# Tuning a minibinder against cytochrome c

The target was a cytochrome c from Sphingobacterium, a member of a family of heme-containing electron carriers. Its binding site consisted of a short helical stretch and neighboring loops.

Target sequence: MQYATNGQKIYVKHCQNCHGANGEGLGKLYPPLTDANFLNENRSKLACIVKNGMSGEIKVNNTLFNQQMPGVPELSSVDIAYVLTYVTTYFGDSKTHFKKEEIEDFLKNCK

Starting binder, 88 residues: MKKLIKKYHPEVIKALEDFNSGKLSGKEFEKAVAEIMKDPKLRKKSPKAVSRIDNAAKILAEDGEPLSPDELERLKNVFGEIFDEMLQ

Structure prediction before any mutation:
Amino acid sequence: MQYATNGQKIYVKHCQNCHGANGEGLGKLYPPLTDANFLNENRSKLACIVKNGMSGEIKVNNTLFNQQMPGVPELSSVDIAYVLTYVTTYFGDSKTHFKKEEIEDFLKNCK
Amino acid sequence: MKKLIKKYHPEVIKALEDFNSGKLSGKEFEKAVAEIMKDPKLRKKSPKAVSRIDNAAKILAEDGEPLSPDELERLKNVFGEIFDEMLQ
Repeated sequence: MQYATNGQKIYVKHCQNCHGANGEGLGKLYPPLTDANFLNENRSKLACIVKNGMSGEIKVNNTLFNQQMPGVPELSSVDIAYVLTYVTTYFGDSKTHFKKEEIEDFLKNCK
Repeated sequence: MKKLIKKYHPEVIKALEDFNSGKLSGKEFEKAVAEIMKDPKLRKKSPKAVSRIDNAAKILAEDGEPLSPDELERLKNVFGEIFDEMLQ
């Protein structure tokens, strides 16, 4: 419960305006975070997306999105673990937590 | 930069509101935003922020559907954050 509460606080502060309180996205501007297949297929990239941002076309729930997502470079690896655990468990279908060390490893491989 | 942001931020918000209420067409909205965001000082110092606002206007214009009141308020907050980043 404490892990999810910390992740939710980070989500509200940095993510919710674009992605919605329930991960529903915003029209064709910002994708939903409820596509479990997308989250699972891209699990190893999620940390880099949060830290550094993302640009280019992606398909989520069979809808194309092409808006720049800014990074949140001030988030620590622990904070990224918290917010990704919140997103993937509450909006996705994950049953596990992200760990700090795992996030650190993912961040080493950002493009 | 601060004077430019104080001028342009409300103009972009007004254009968004007018699009969402039907006072501006999608083409008029996209053009209005482009005219505001073409300022070379903004584009040189904050090109990613300019691109985010320009691209959002393009997507909304192509979609044509008005935002719900919640979506409009959220997007106004997003635009506010983008303009705040330009002040950094």

The binder used helices 4 and 5. On helix 4, R52 and N55 hydrogen-bonded to the target loop around Q67, while I59 lay against target K28 and L29. On helix 5, R74 hydrogen-bonded to the target backbone at N17, C18 and G25 and formed a salt bridge with target E24.

All structures here were predicted, and the binding outcomes were computed from them rather than measured. Each step mutated the working design, meaning the best binder so far, and was compared with it.

## Step 1: S51->K + V78->T

Predicted binding was stronger, and this variant became the working design. Binder T78 kept valine's packing against target N17 and C18, adding packing and a hydrogen bond with target Y30. Threonine has roughly valine's shape but carries a hydroxyl, which may have suited this partly polar spot. Binder S51 had only grazed target Q68, and K51 made no lasting contact. Neither mutation was tested alone.

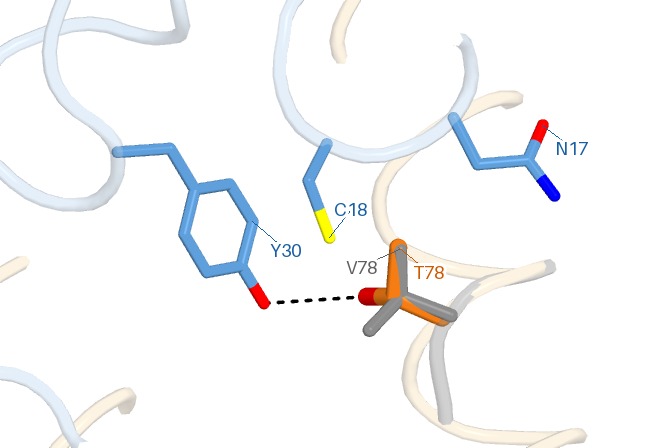
V78->T beside target N17, C18 and Y30, with the old side chain gray, the new one orange and target residues blue. Here and below, any dashes link polar atoms that lie close in one sampled model; a bond that most other predictions lack is treated as absent in the text.

## Step 2: K48->S + L67->A + E71->P + R74->A

This set made predicted binding far weaker, and no reliable bound arrangement emerged. Alanine could not supply binder R74's hydrogen bonds or salt bridge, and proline may have distorted helix 5 where E71 had met target L26. Binder K48 and L67 had been marginal contacts, making them less likely causes.

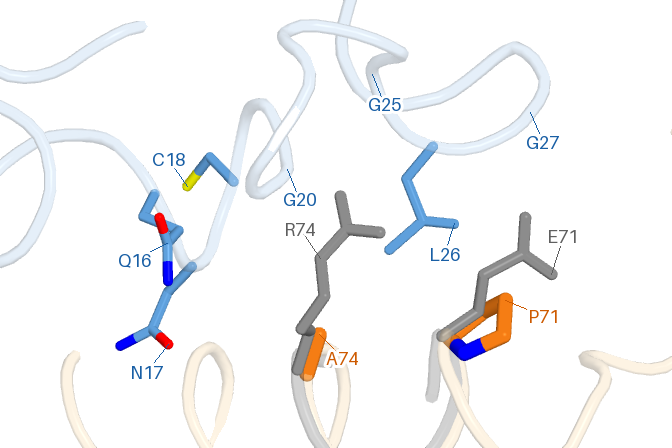
R74->A + E71->P, laid onto the earlier design's pose, near target N17, C18, G25 and L26.

## Step 3: G26->A + A56->I + T78->I + D84->K

Modelled binding was weaker. Binder I78 still touched target N17, C18 and Y30 but could not hydrogen-bond to the tyrosine. The bulkier binder I56 stayed against target L29, while binder R52 lost its backbone hydrogen bond to target Q67. Extra nonpolar packing elsewhere apparently did not compensate. Binder positions 26 and 84 stayed off the interface.

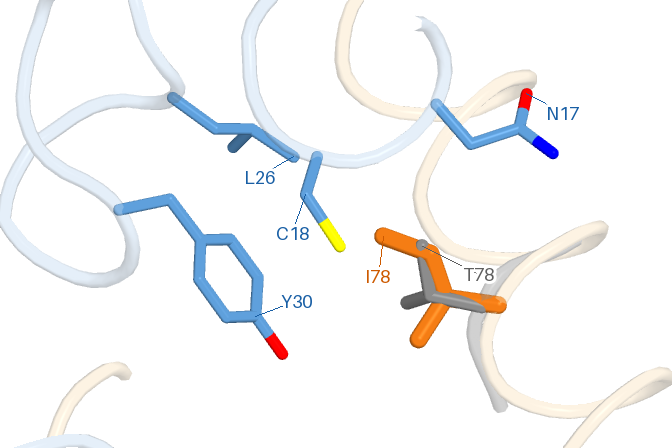
T78->I with target N17, C18, L26 and Y30.

## Step 4: A56->P + I59->M + R74->Y + L75->I

The prediction was for much weaker binding, with no dependable placement of the binder. Tyrosine lacks the charge and multiple hydrogen-bond donors that binder R74 had offered. Proline may also have disrupted helix 4 where A56 had rested on target L29, but the effects could not be separated.

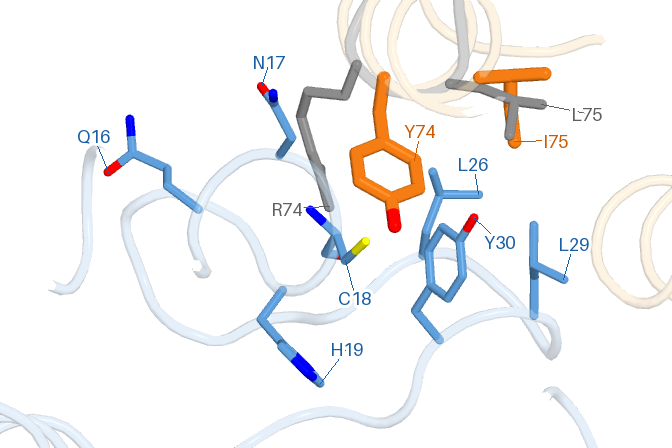
R74->Y + L75->I, superimposed on the earlier pose, near target N17, C18, L26, L29 and Y30.

## Step 5: R52->K + A56->G + I59->F + R74->Q

Computed binding became far weaker, leaving the bound geometry uncertain. Glutamine is shorter than arginine and neutral, so it could not preserve the salt bridge to target E24. The other mutations altered helix 4's contact face, and glycine may have loosened the helix itself.

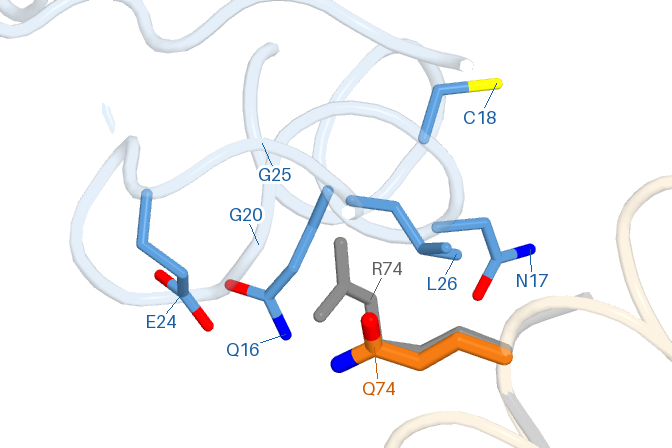
R74->Q, placed on the earlier pose, with target N17, C18, E24 and G25.

## Step 6: I59->K + E71->I + N77->A + E81->M

Predicted binding was again much weaker, and no trustworthy complex formed even with binder R74 intact. Lysine introduced a charge where binder I59 had packed against target K28 and L29, plausibly a poor match for a positive and a nonpolar neighbor. Methionine also removed the group through which binder E81 had hydrogen-bonded to target N17.

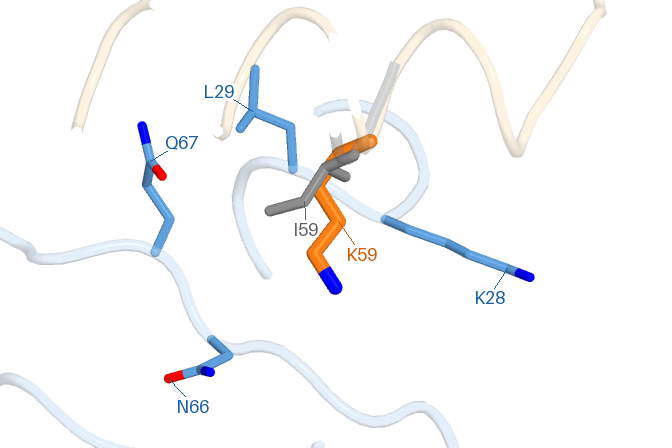
I59->K with target K28, L29, N66 and Q67.

## Step 7: I59->Y + D63->E + E71->D + E81->P

Together these gave far weaker modelled binding. Binder Y59 and D71 kept their predecessors' packing partners, and E63 formed a salt bridge with target K28. However, target N17 lost its hydrogen bonds with binder positions 81 and 74. Those losses, perhaps with strain from a helical proline, may have outweighed the new charge pair.

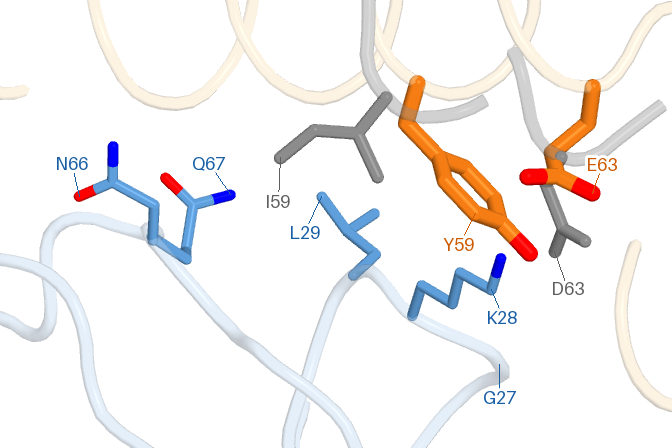
I59->Y + D63->E near target G27, K28 and L29.

## Step 8: R52->H

This single mutation made predicted binding weaker. Histidine kept the backbone hydrogen bond to target Q67 and added bonds to target Y30 and the Q68 backbone, but gave up arginine's packing on target Q68 and P70. Binder T78 also lost its bond to Y30. The shorter ring may have fitted this loop less well despite its new hydrogen bonds.

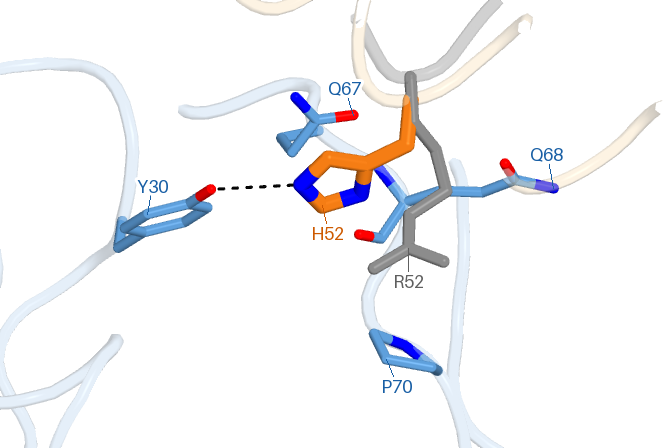
R52->H among target Y30, Q67, Q68 and P70.

## Step 9: E73->K

Computed binding was essentially unchanged, so the mutation was not kept. Neither side chain made steady contact with the target. The hydrogen bond between binder T78 and target Y30 disappeared without evident cost, a reason not to credit that bond alone for step 1.

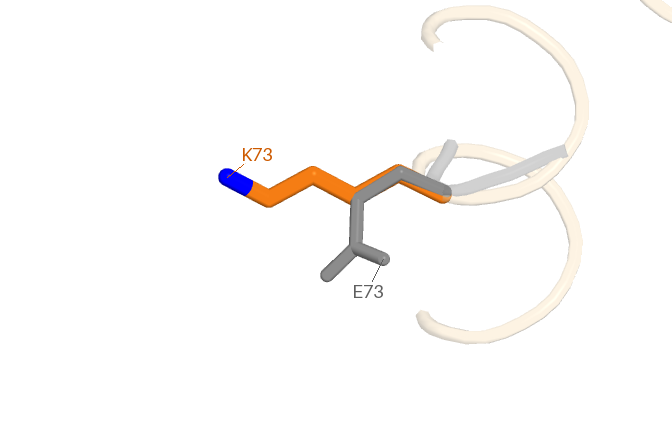
E73->K, with no target residue near enough to draw.

## Step 10: S46->A

Predicted binding stayed about the same, and the working design was retained. This binder loop position had no lasting target contact with or without its hydroxyl, and no contacts changed elsewhere.

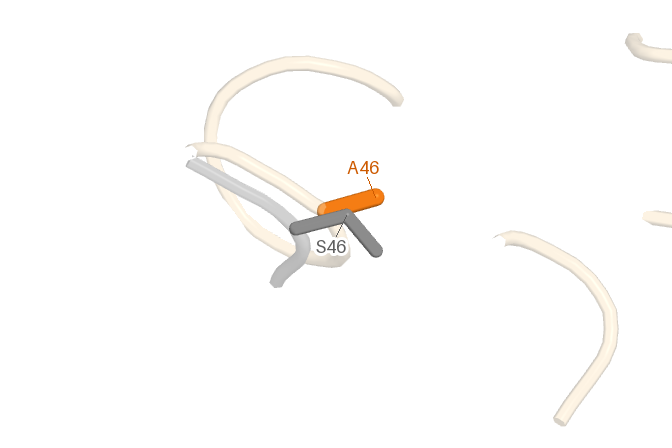
S46->A, with no target residue within drawing range.

## Step 11: K48->R + D63->N + E71->F + N77->D

Much weaker binding was predicted. Binder F71 extended its packing from target L26 to G27, but binder N63 only brushed target K28, and binder R74 lost its hydrogen bond to the target N17 backbone. The larger ring may have disturbed the nearby arginine. Binder positions 48 and 77 remained peripheral.

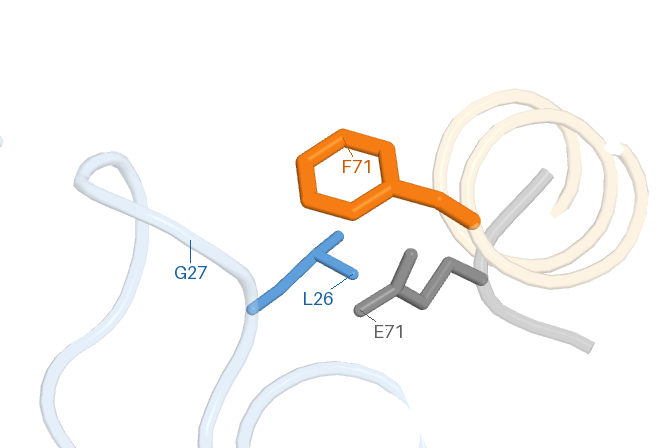
E71->F beside target L26 and G27.

## Step 12: R52->Y

Modelled binding held roughly level, and arginine stayed in the working design. Tyrosine preserved the backbone bond to target Q67, hydrogen-bonded to target Y30, and packed against both and Q68. Binder L75 gained contacts while T78 lost some, possibly an even trade. Unlike histidine, tyrosine retained packing on target Q68, which may explain why it was tolerated.

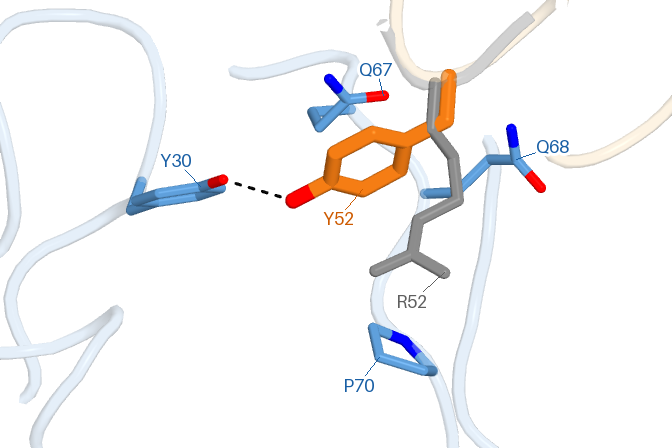
R52->Y among target Y30, Q67, Q68 and P70.

## Step 13: P40->K + S46->A + E65->K + E73->K

Predicted binding grew stronger, and all four mutations were carried forward. None of these positions steadily touched the target before or after, although binder N77 gained packing and a hydrogen bond with target N17. Since S46->A and E73->K had each been neutral alone, the gain presumably needed one of the others or the combination, perhaps acting through charge or binder shape.

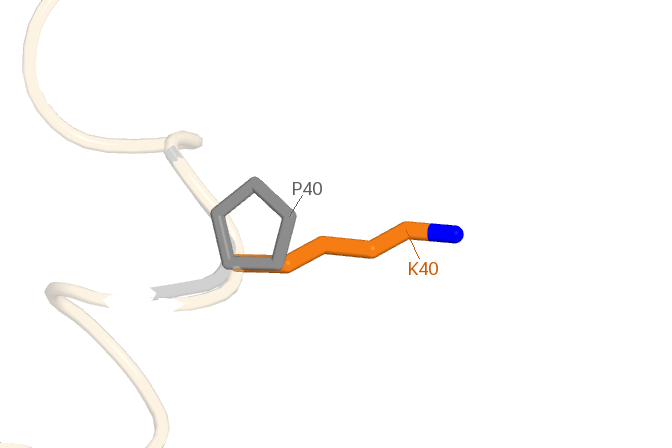
P40->K, with no target residue close enough to show.

## Step 14: R52->T + D63->Y + E71->D + T78->N

The variant had far weaker computed binding. Binder T52 kept the backbone bond to target Q67 but lost the packing on target Q68 and P70. Binder N78 held target Y30 but left N17 and C18, and binder D71 scarcely reached target L26. Binder Y63 still met target K28, while binder R74 lost its bond to the N17 backbone. Thinner contact along both helices was a plausible cause.

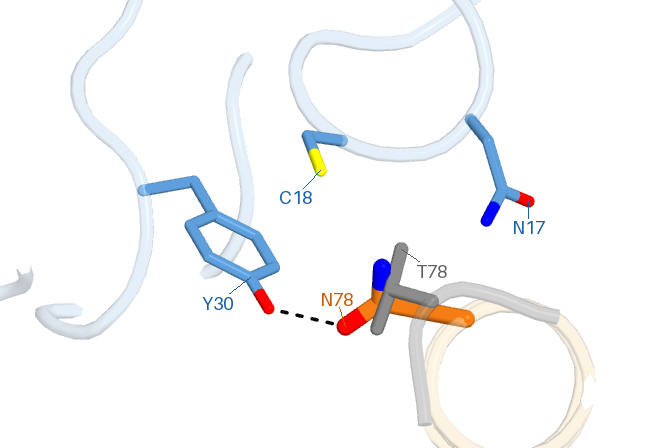
T78->N with target N17, C18 and Y30.

## Step 15: A56->S + E71->Y

This pair left predicted binding much weaker. Binder S56 exchanged alanine's packing on target L29 for a hydrogen bond to target Q67, while binder Y71 remained against target L26. Once more, binder R74 lost its bond to the target N17 backbone. Either lost interaction could have mattered.

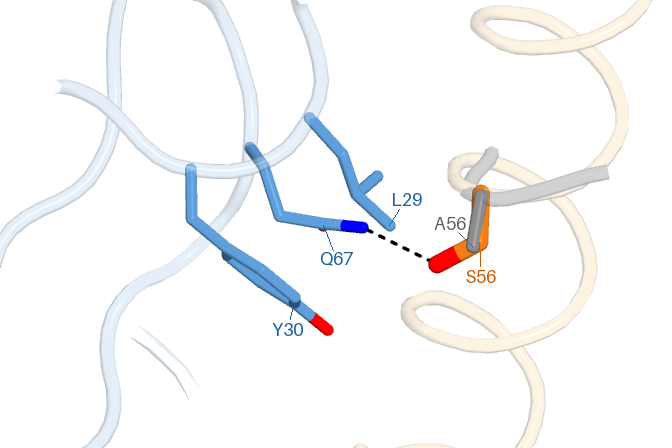
A56->S near target L29, Y30 and Q67.

## Step 16: L75->I + E85->F

Binding was computed to be weaker. Binder I75 packed against target L26 and L29, which leucine had only skimmed, while binder position 85 lost its faint touch on target P70. Binder D63 also lost its packing on target K28, but binder L60 and R74 gained packing, so the contacts did not clearly explain the result.

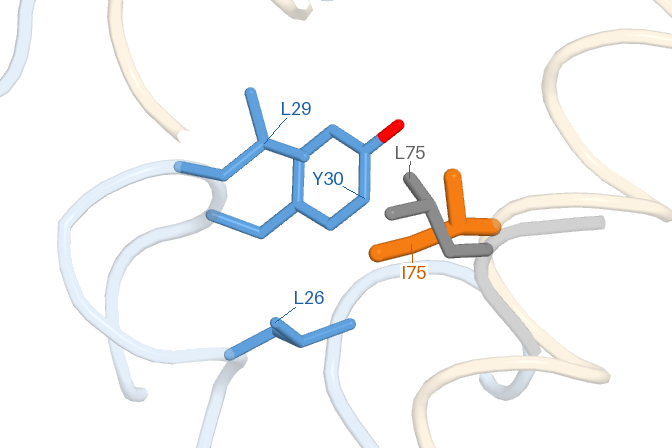
L75->I beside target L26, L29 and Y30.

## Step 17: I82->E

Stronger binding was predicted, and the mutation joined the working design. Neither isoleucine nor glutamate made steady target contact. Elsewhere, binder R52 gained packing on target Q67 and binder L75 on target Y30, while binder N77 and T78 lost contacts with target N17. The benefit therefore seemed indirect, possibly a small change in how the helices sat.

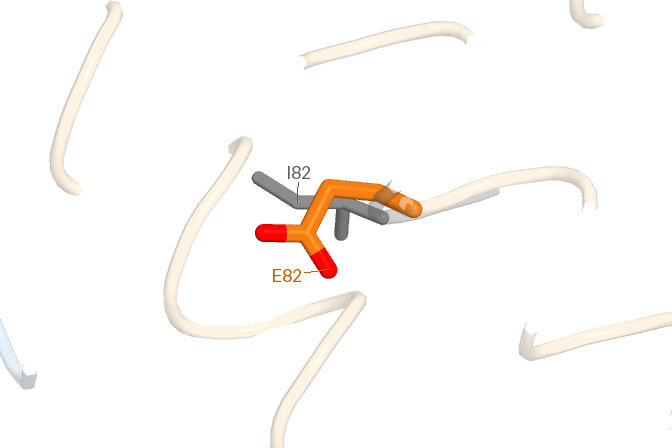
I82->E, with no target residue near enough to appear.

## The final design

The best design came from step 17 and carried P40->K + S46->A + S51->K + E65->K + E73->K + V78->T + I82->E. Its predicted binding was far stronger than the starting binder's, and its interface was modelled with confidence.

Final sequence: MKKLIKKYHPEVIKALEDFNSGKLSGKEFEKAVAEIMKDKKLRKKAPKAVKRIDNAAKILAEDGKPLSPDELKRLKNTFGEEFDEMLQ

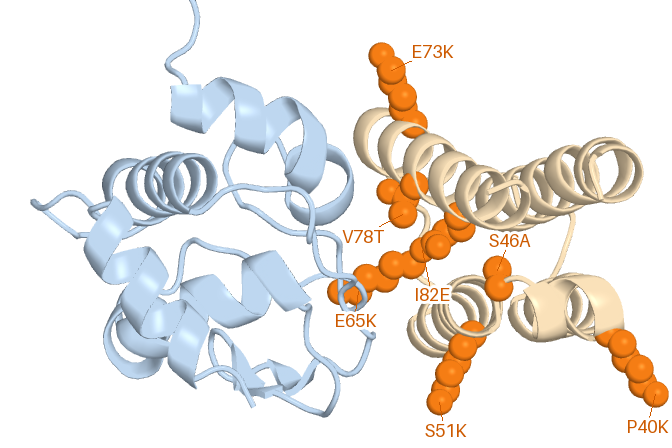
The whole final complex, with the target pale blue, the binder pale orange and side chains that differ from the start as orange spheres.

## What this target wanted from a binder

On helix 5, the predictions favored arginine at binder position 74, whose long, positive side chain reached both the target backbone and target E24. They also favored glutamate at binder positions 71, against target L26, and 81, hydrogen-bonded to target N17. Every variant replacing R74 or E71 had far weaker predicted binding, although all carried other mutations. Binder L75 supplied nonpolar packing on target Y30. Threonine at binder position 78 accompanied an early gain but was not among the main final contacts.

On helix 4, the predictions favored a side chain at 52 able to pack on target Q68, with arginine and tyrosine comparable and histidine poorer. Binder N55, never varied, hydrogen-bonded to the same loop. Small A56 and nonpolar I59 on the binder covered target L29, and binder D63 rested against target K28.

The predictions argued against combinations that put proline in these helices or cost binder R74 its bond to the target N17 backbone. They favored preserving the central contacts while varying positions outside the interface, where the later gains arose.